Nanobody variants against ribosomal RNA large subunit methyltransferase H

The target was ribosomal RNA large subunit methyltransferase H from Alphaproteobacteria.

Target sequence: MSVSEQAESQAATAALRIAEEARFFADRAHPAATRIVLDGRGRNLTSPEFATFLRAEAEAGAPEIACLIGGPDGHGEETRRSARLVLALGAMTWPHRLVRIMLLEQIYRAVTIIVNHPYHRS

Starting nanobody, numbered sequentially along the chain: QVQLQESGGGLVQPGGSLRLSCAASGSPIGDYLNGWYRQPPGKQREWVATIFSSDNILYADSVKGRFAISRDNAKNTVYLQMNDLKPEDTAVYYCNAANVETPSWGQGTQVTVSS

Computed backbone of the complex, before any changes:
Amino acid sequence: MSVSEQAESQAATAALRIAEEARFFADRAHPAATRIVLDGRGRNLTSPEFATFLRAEAEAGAPEIACLIGGPDGHGEETRRSARLVLALGAMTWPHRLVRIMLLEQIYRAVTIIVNHPYHRS
Amino acid sequence: QVQLQESGGGLVQPGGSLRLSCAASGSPIGDYLNGWYRQPPGKQREWVATIFSSDNILYADSVKGRFAISRDNAKNTVYLQMNDLKPEDTAVYYCNAANVETPSWGQGTQVTVSS
């Protein structure tokens, strides 16, 4: 697992800032990666649902799972539309640094669920 | 373990419709994350649609507005309604059902869209 971060764009308009951030994501993610976009307009999932989703994507052949956390202006329409999943962490608004911490916790929990799933226990 | 059987494929003209069925046995389909995937001729398998056990639904951009996934728990079946079909939709269509262990896959059903 790796984390990449870009300094906030200093472009004059929100549209330009969003475009700069979208290029950053495009330059770092594997072209065939499963893209999960963190956005408050997305779906809320339970921890078991998220674990099952990650497992299913890996089994379907995804070479990489890339989670995209936007800057203060959020994500552009194309980024959200092309995502495999637009994921929300509840209905409240969170600063992006807390979003990163919460996401890492949920990834750790999903991995724990996957590796600790009892197989064939009586 | 859940077993899956796809049906409903066939030959159809552009603009036509088909409904694919994914019948499950061995376990209730509603306890799983369910998906439809397709493999076009000579290409890699690609994702089409997902329905979560919570009934959240996701679609690939290329099929939004034309395809609809649904689940009937009483019939233990997941459906893919495909409307306004295009030649690009030609593929073998697969369903799966996943939990935290491993997904189960059907054997596939051929959809051919040709004028």

All structures and binding outcomes were computed, not measured.

1. Variant p.Ser54Tyr/p.Leu58Thr altered the binder's CDR2 loop, where Ser54 hydrogen-bonded to target Glu49 and Leu58 lay against target Arg43 and Leu85. Introducing the pair greatly decreased predicted affinity. No reliable complex emerged to show which change was responsible, and the starting design remained the incumbent.

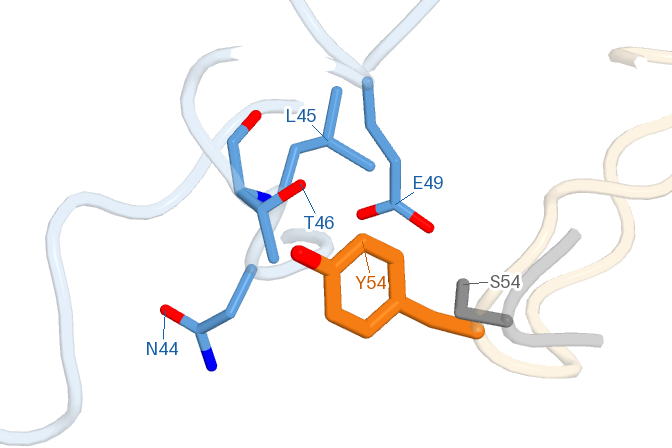
The p.Ser54Tyr change is overlaid on the incumbent's pose, with the old side chain gray, the new one orange and target Asn44, Leu45, Thr46 and Glu49 blue. Each close-up shows one of several predicted models, with close polar atoms joined by dashes; some don't hold up in repeat predictions, and the text doesn't count them.

2. In p.Leu33Gly/p.Ala98Ser, the original CDR1 leucine rested on helical target residues Thr52 and Phe53, while the CDR3 alanine grazed target Thr52 and Ala56. In the model, the variant appeared far worse at binding. It could not be placed reliably, possibly because glycine offered no side chain to cover the helix.

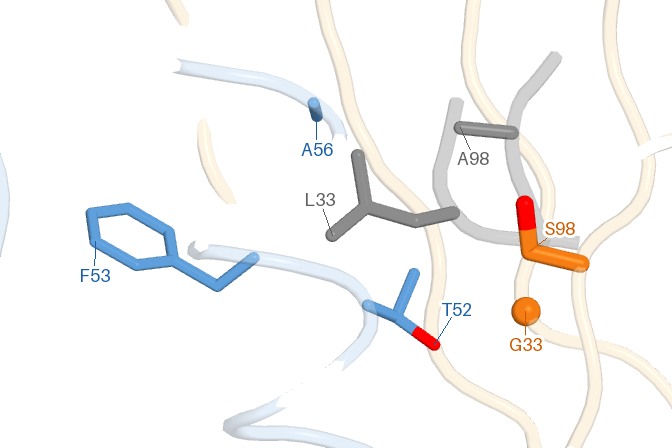
Changes p.Leu33Gly/p.Ala98Ser are shown with target Thr52, Phe53 and Ala56.

3. Variant p.Phe52Tyr/p.Ala98Val replaced the same alanine and CDR2 Phe52, which contacted target Leu45 and Phe53. Relative to the incumbent, the predicted interaction was much weaker. Without a dependable pose, the effects of the added hydroxyl and the branched valine remained unexplained.

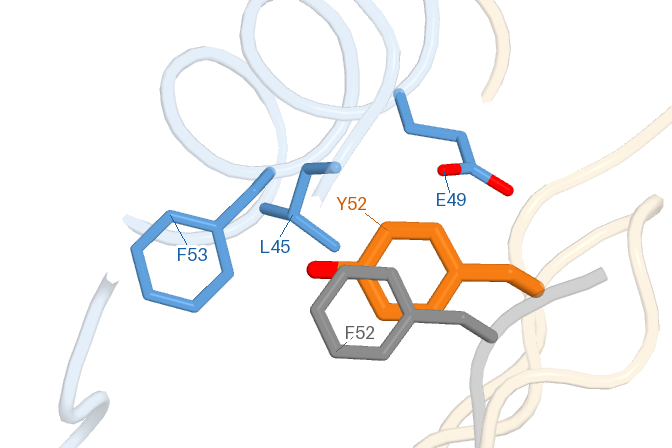
The p.Phe52Tyr change appears beside target Leu45, Glu49 and Phe53.

4. Variant p.Leu33Met/p.Pro103Val changed Leu33, on target Thr52 and Phe53, and CDR3 Pro103, on target Glu59. The pair increased predicted affinity, and this variant became the incumbent. Met33 kept leucine's partners, while Val103 also reached target Arg55 and Ala56. Framework Tyr37 gained a hydrogen bond to target Glu57, although binder Ser54, Asn56 and Lys64 lost others. Broader coverage of the helix may have outweighed those losses.

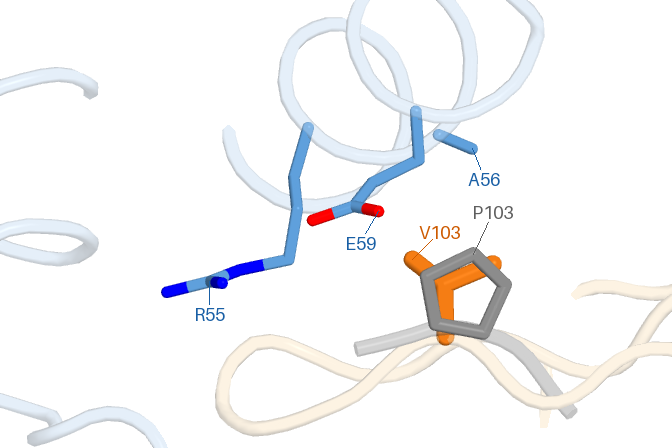
The p.Pro103Val change is shown with target Arg55, Ala56 and Glu59.

5. In p.Phe52Trp/p.Glu101Gln, the outgoing phenylalanine touched target Leu45, and the CDR3 glutamate touched target His117. The modelled variant bound about as well as the incumbent and was not kept. Trp52 spanned target Leu45, Glu49 and Phe53, and the Gln101 backbone hydrogen-bonded to target Arg55, without evident net benefit.

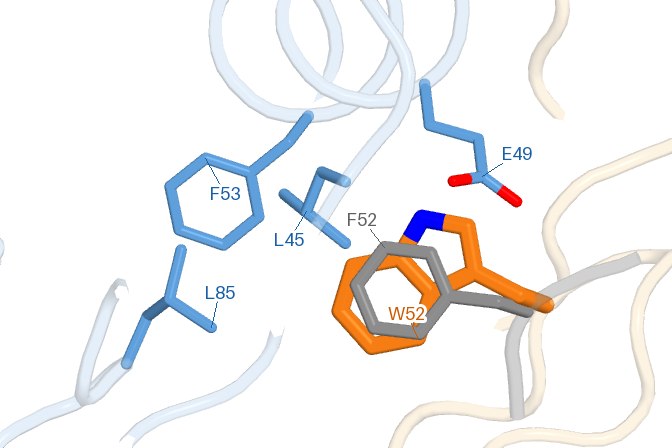
Target Leu45, Glu49, Phe53 and Leu85 are drawn around p.Phe52Trp.

6. Variant p.Met33Ala/p.Asn99Leu shortened Met33, which covered target Thr52 and Phe53, and replaced CDR3 Asn99, which skimmed target Thr52 and Arg55. The computed interaction was far weaker than the incumbent's. Ala33 only brushed target Thr52, Leu99 stayed peripheral, and binder Thr50 and Val100 lost hydrogen bonds. Reduced nonpolar packing at position 33 was a plausible cause.

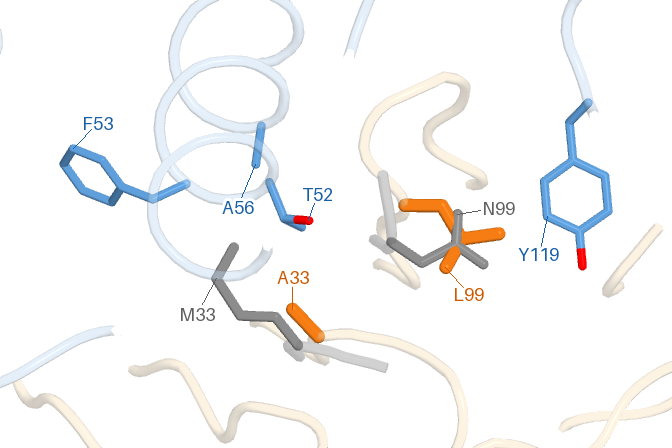
Changes p.Met33Ala/p.Asn99Leu appear with target Thr52, Phe53, Ala56 and Tyr119.

7. Variant p.Asn99Ile/p.Val100Pro changed the peripheral Asn99 and its CDR3 neighbor Val100, which contacted target Pro48, Ile113 and His117 and hydrogen-bonded through its backbone to target Thr52 and Arg55. The pair left predicted affinity essentially unchanged and was not adopted. Ile99 made little contact, while Pro100 retained target Ile113 and the Arg55 bond, which perhaps sufficed.

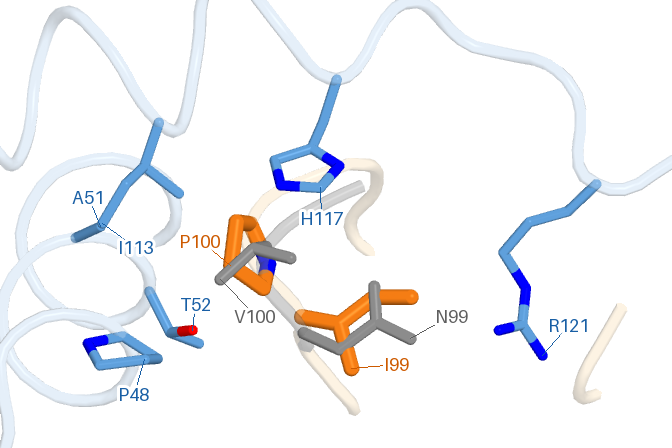
Changes p.Asn99Ile/p.Val100Pro are shown near target Pro48, Thr52, Ile113 and His117.

8. In p.Met33Val/p.Val100Phe, the methionine had covered target Thr52 and Phe53, and the valine target Pro48, Ile113 and His117. The model made this variant a much poorer binder. Val33 no longer reached target Phe53, and Phe100 lost target His117 and the Thr52 bond. Either size mismatch could have outweighed the hydrogen bonds gained in CDR2.

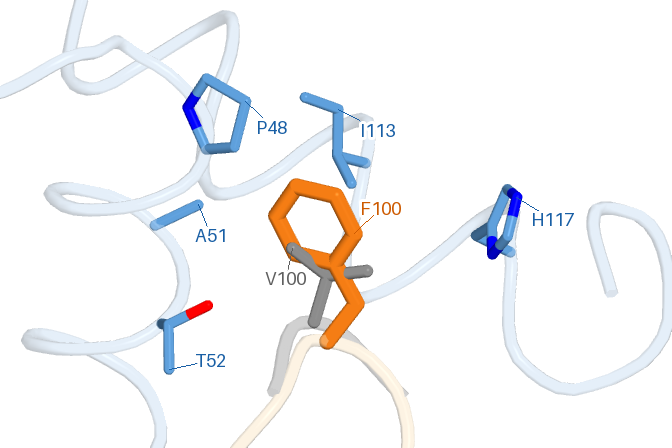
The p.Val100Phe change appears with target Pro48, Thr52, Ile113 and His117.

9. Variant p.Met33Phe/p.Val100Gln replaced the same packing residues. Relative to the incumbent, it weakened the predicted interaction. Phe33 kept methionine's partners and added target Glu49, whose hydrogen bond to binder Ser54 disappeared. Gln100 preserved the backbone bonds but lost target Ile113 and His117. Crowding at position 33 or polarity at 100 may have been responsible.

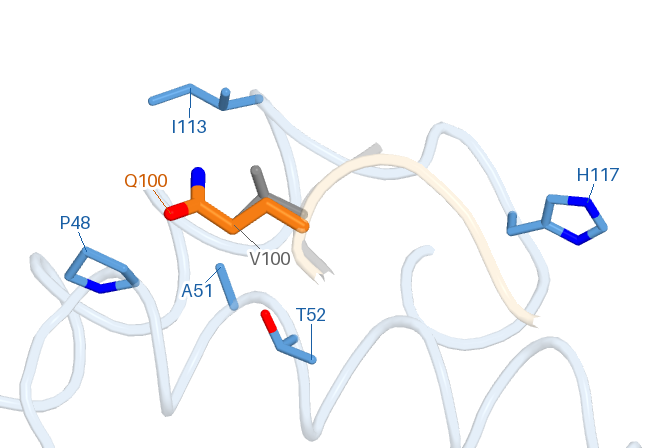
Target Pro48, Thr52, Ile113 and His117 are drawn around p.Val100Gln.

10. Variant p.Ile57His/p.Val100Phe changed CDR2 Ile57, whose backbone hydrogen-bonded to target Arg43, and Val100, against target Pro48, Ile113 and His117. Introducing these changes decreased predicted affinity. His57 kept the bond, but Phe100 traded its packing partners for target Ala51 and lost the bond to target Arg55, suggesting that the ring fitted poorly.

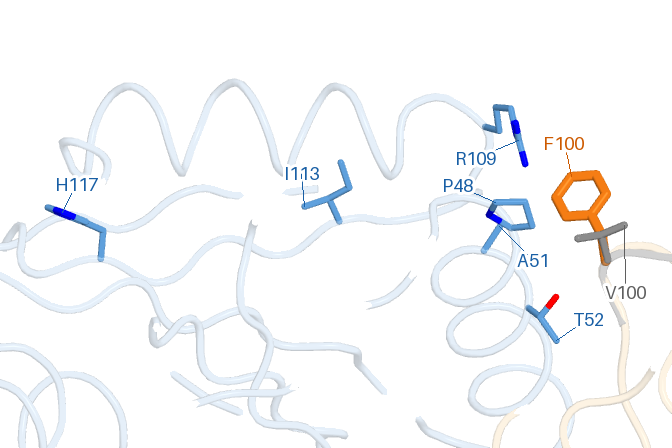
The p.Val100Phe change is shown with target Pro48, Ala51, Thr52 and Ile113.

11. Variant p.Ile57Glu/p.Val100Asp put acids at those same sites, beside target Arg43 and Ile113 respectively. In the model, it appeared worse at binding. Both positions kept their backbone bonds, but Asp100 lost valine's packing, probably because a carboxylate suited that largely nonpolar patch badly.

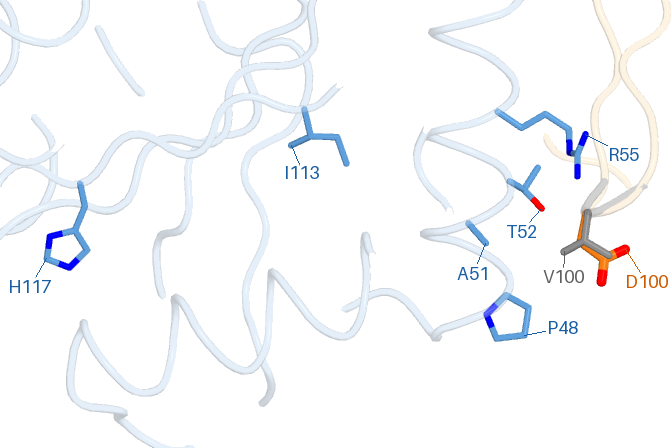
The p.Val100Asp change appears beside target Pro48, Thr52, Arg55 and Ile113.

12. In p.Val100Pro/p.Glu101Gln, both original residues touched target His117, with valine also meeting target Pro48 and Ile113. The predicted interaction was stronger than the incumbent's, and both changes were carried forward. Pro100 rested against target Ile113, whose backbone hydrogen-bonded to Gln101, and both new residues bonded through their backbones to target Arg55. Each change had appeared in a neutral pair, so proline's rigidity may have helped position glutamine.

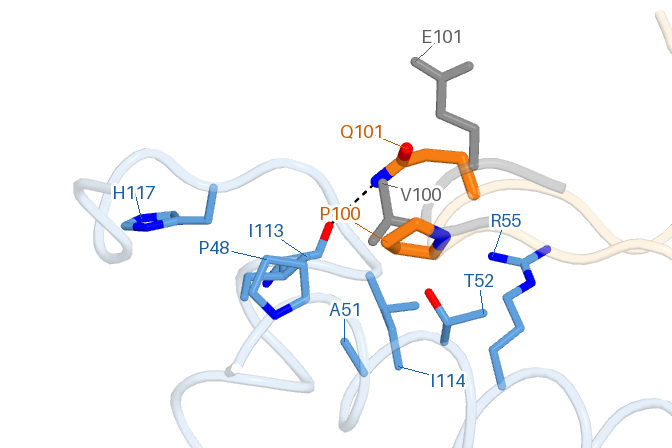
Changes p.Val100Pro/p.Glu101Gln are shown with target Arg55, Ile113 and His117.

13. Variant p.Phe52Trp/p.Leu58Asp replaced Phe52, then against target Leu45, Glu49 and Phe53, and Leu58, against target Arg43 and Leu85. The pair increased predicted affinity and entered the incumbent. Trp52 covered target Arg43, Leu45, Phe53 and Leu85. Target Arg43, in a loop, formed a salt bridge with Asp58 and a hydrogen bond with binder Asn56, although binder Ser54 and Ile57 lost theirs. The larger ring plausibly took over leucine's packing while aspartate supplied a complementary charge.

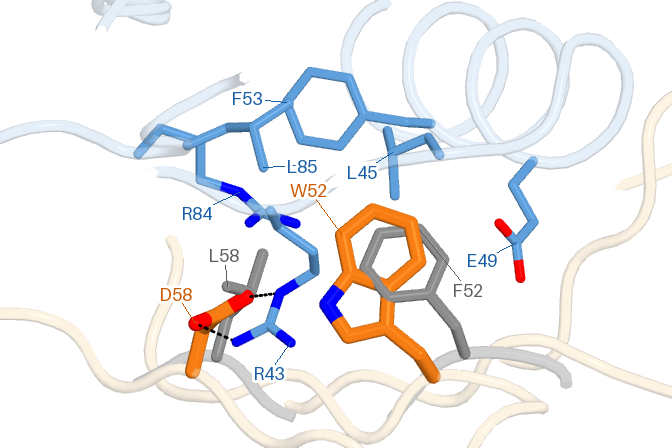
Changes p.Phe52Trp/p.Leu58Asp appear with target Arg43, Leu45, Phe53 and Leu85.

14. Variant p.Met33Arg/p.Ile57Trp changed Met33, on target Thr52 and Phe53, and Ile57, by then only grazing target Arg43. Modelled binding was far worse. No credible pose was obtained, though placing a charge against the target's nonpolar surface may have been costly.

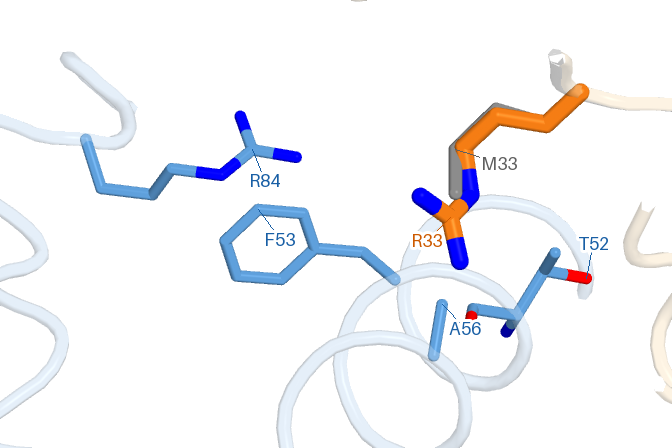
The p.Met33Arg change is overlaid on the incumbent's pose near target Thr52, Phe53, Ala56 and Arg84.

15. In p.Ser53Asp/p.Asp58Glu, the CDR2 serine had lightly touched target Glu49, and the aspartate had paired with target Arg43. The computed interaction was weaker than the incumbent's. Asp53 sat close to target Glu49, and Glu58 switched its salt bridge to target Arg84. Like-charge repulsion, the lost Arg43 pairing or both could explain the decline.

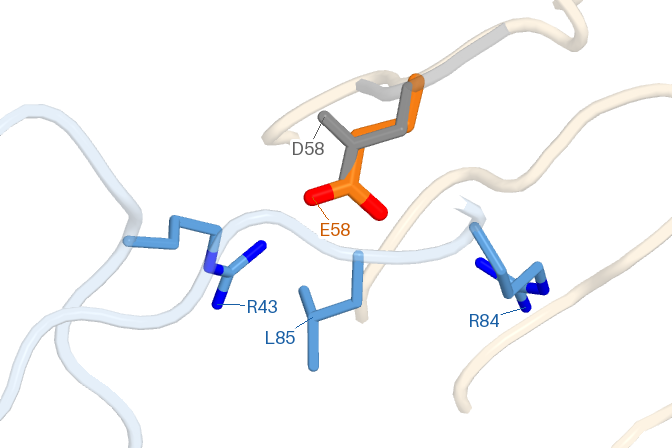
Target Arg43, Arg84 and Leu85 are drawn around p.Asp58Glu.

16. Variant p.Ala98Leu/p.Asn99Asp replaced CDR3 residues in marginal contact with target Thr52, Arg55 and Ala56. Introducing the pair lowered predicted affinity. Leu98 settled on target Arg55 and Ala56, binder Val103 lost the latter contact, and Asp99 remained peripheral. Leucine may have competed with valine for space, but the contacts gave no clear explanation.

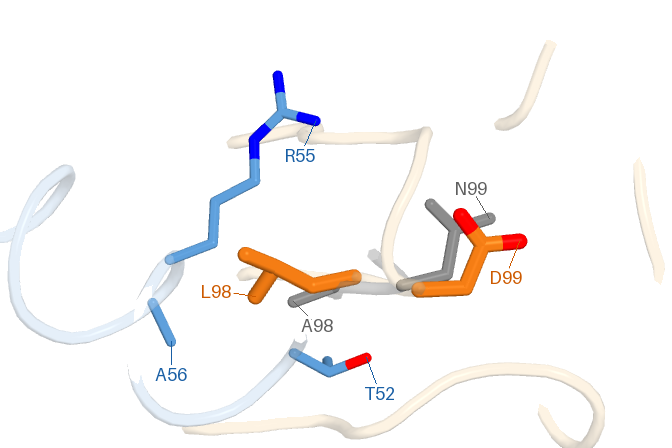
Changes p.Ala98Leu/p.Asn99Asp are shown with target Thr52, Arg55 and Ala56.

17. Variant p.Thr50Tyr/p.Gln101Asp changed CDR2 Thr50, hydrogen-bonded to target Arg84, and Gln101, by then only loosely touching target Arg55, Ile113 and Asn116. In the model, it appeared far worse at binding. The Asp101 backbone bonded to target Arg55, but Tyr50 lost threonine's bond and binder Met33 lost target Phe53. The bulky tyrosine may have disturbed neighboring packing.

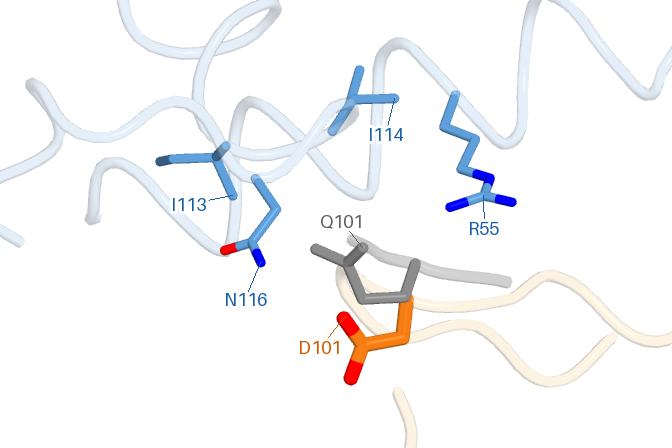
The p.Gln101Asp change appears with target Arg55, Ile113, Ile114 and Asn116.

18. Variant p.Trp52Phe/p.Pro100Ile replaced Trp52, spanning target Arg43, Leu45, Phe53 and Leu85, and Pro100, on target Pro48 and Ile113. Relative to the incumbent, the predicted interaction weakened. Phe52 lost target Phe53 and Leu85, while Ile100 added target His117 and moved its backbone bond from target Arg55 to Thr52. The smaller ring or a looser loop probably contributed.

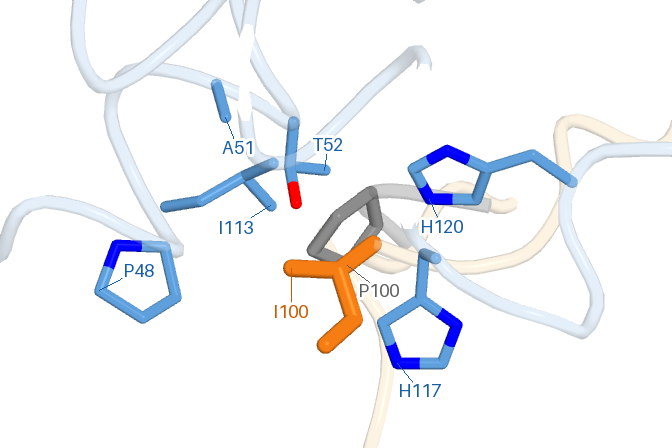
The p.Pro100Ile change is shown near target Pro48, Thr52, Ile113 and His117.

The best design was variant 13, carrying p.Leu33Met/p.Phe52Trp/p.Leu58Asp/p.Val100Pro/p.Glu101Gln/p.Pro103Val. Its predicted binding was far better than the starting design's, with moderate confidence in the modelled interface.

Final sequence: QVQLQESGGGLVQPGGSLRLSCAASGSPIGDYMNGWYRQPPGKQREWVATIWSSDNIDYADSVKGRFAISRDNAKNTVYLQMNDLKPEDTAVYYCNAANPQTVSWGQGTQVTVSS

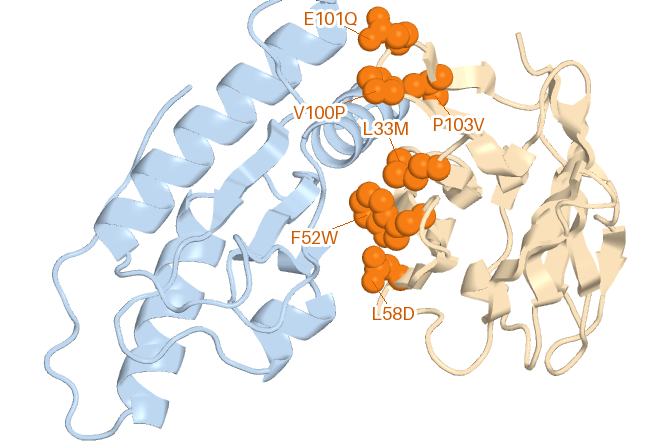
The final complex shows the target in pale blue and the binder in pale orange, with changed side chains as orange spheres.

Because changes came in pairs, preferences at single positions remained inferences. The predictions favored a flexible nonpolar methionine at binder position 33 over target Thr52 and Phe53, and tryptophan at 52 together with aspartate at 58 around target Arg43. In CDR3, they favored proline at 100 with glutamine at 101 near target Ile113 and Arg55, and valine at 103 along the helix. Supporting contacts came from binder Trp47 and Thr50 on target Arg84, binder Asp61 on target Arg81, and binder Tyr37 and Trp105 around target Ala60.

The predictions disfavored variants with short, charged or aromatic residues at binder position 33, phenylalanine or polar residues at 100, tyrosine at 50, 52 or 54, a replacement for Ala98, or an acid at 53 facing target Glu49.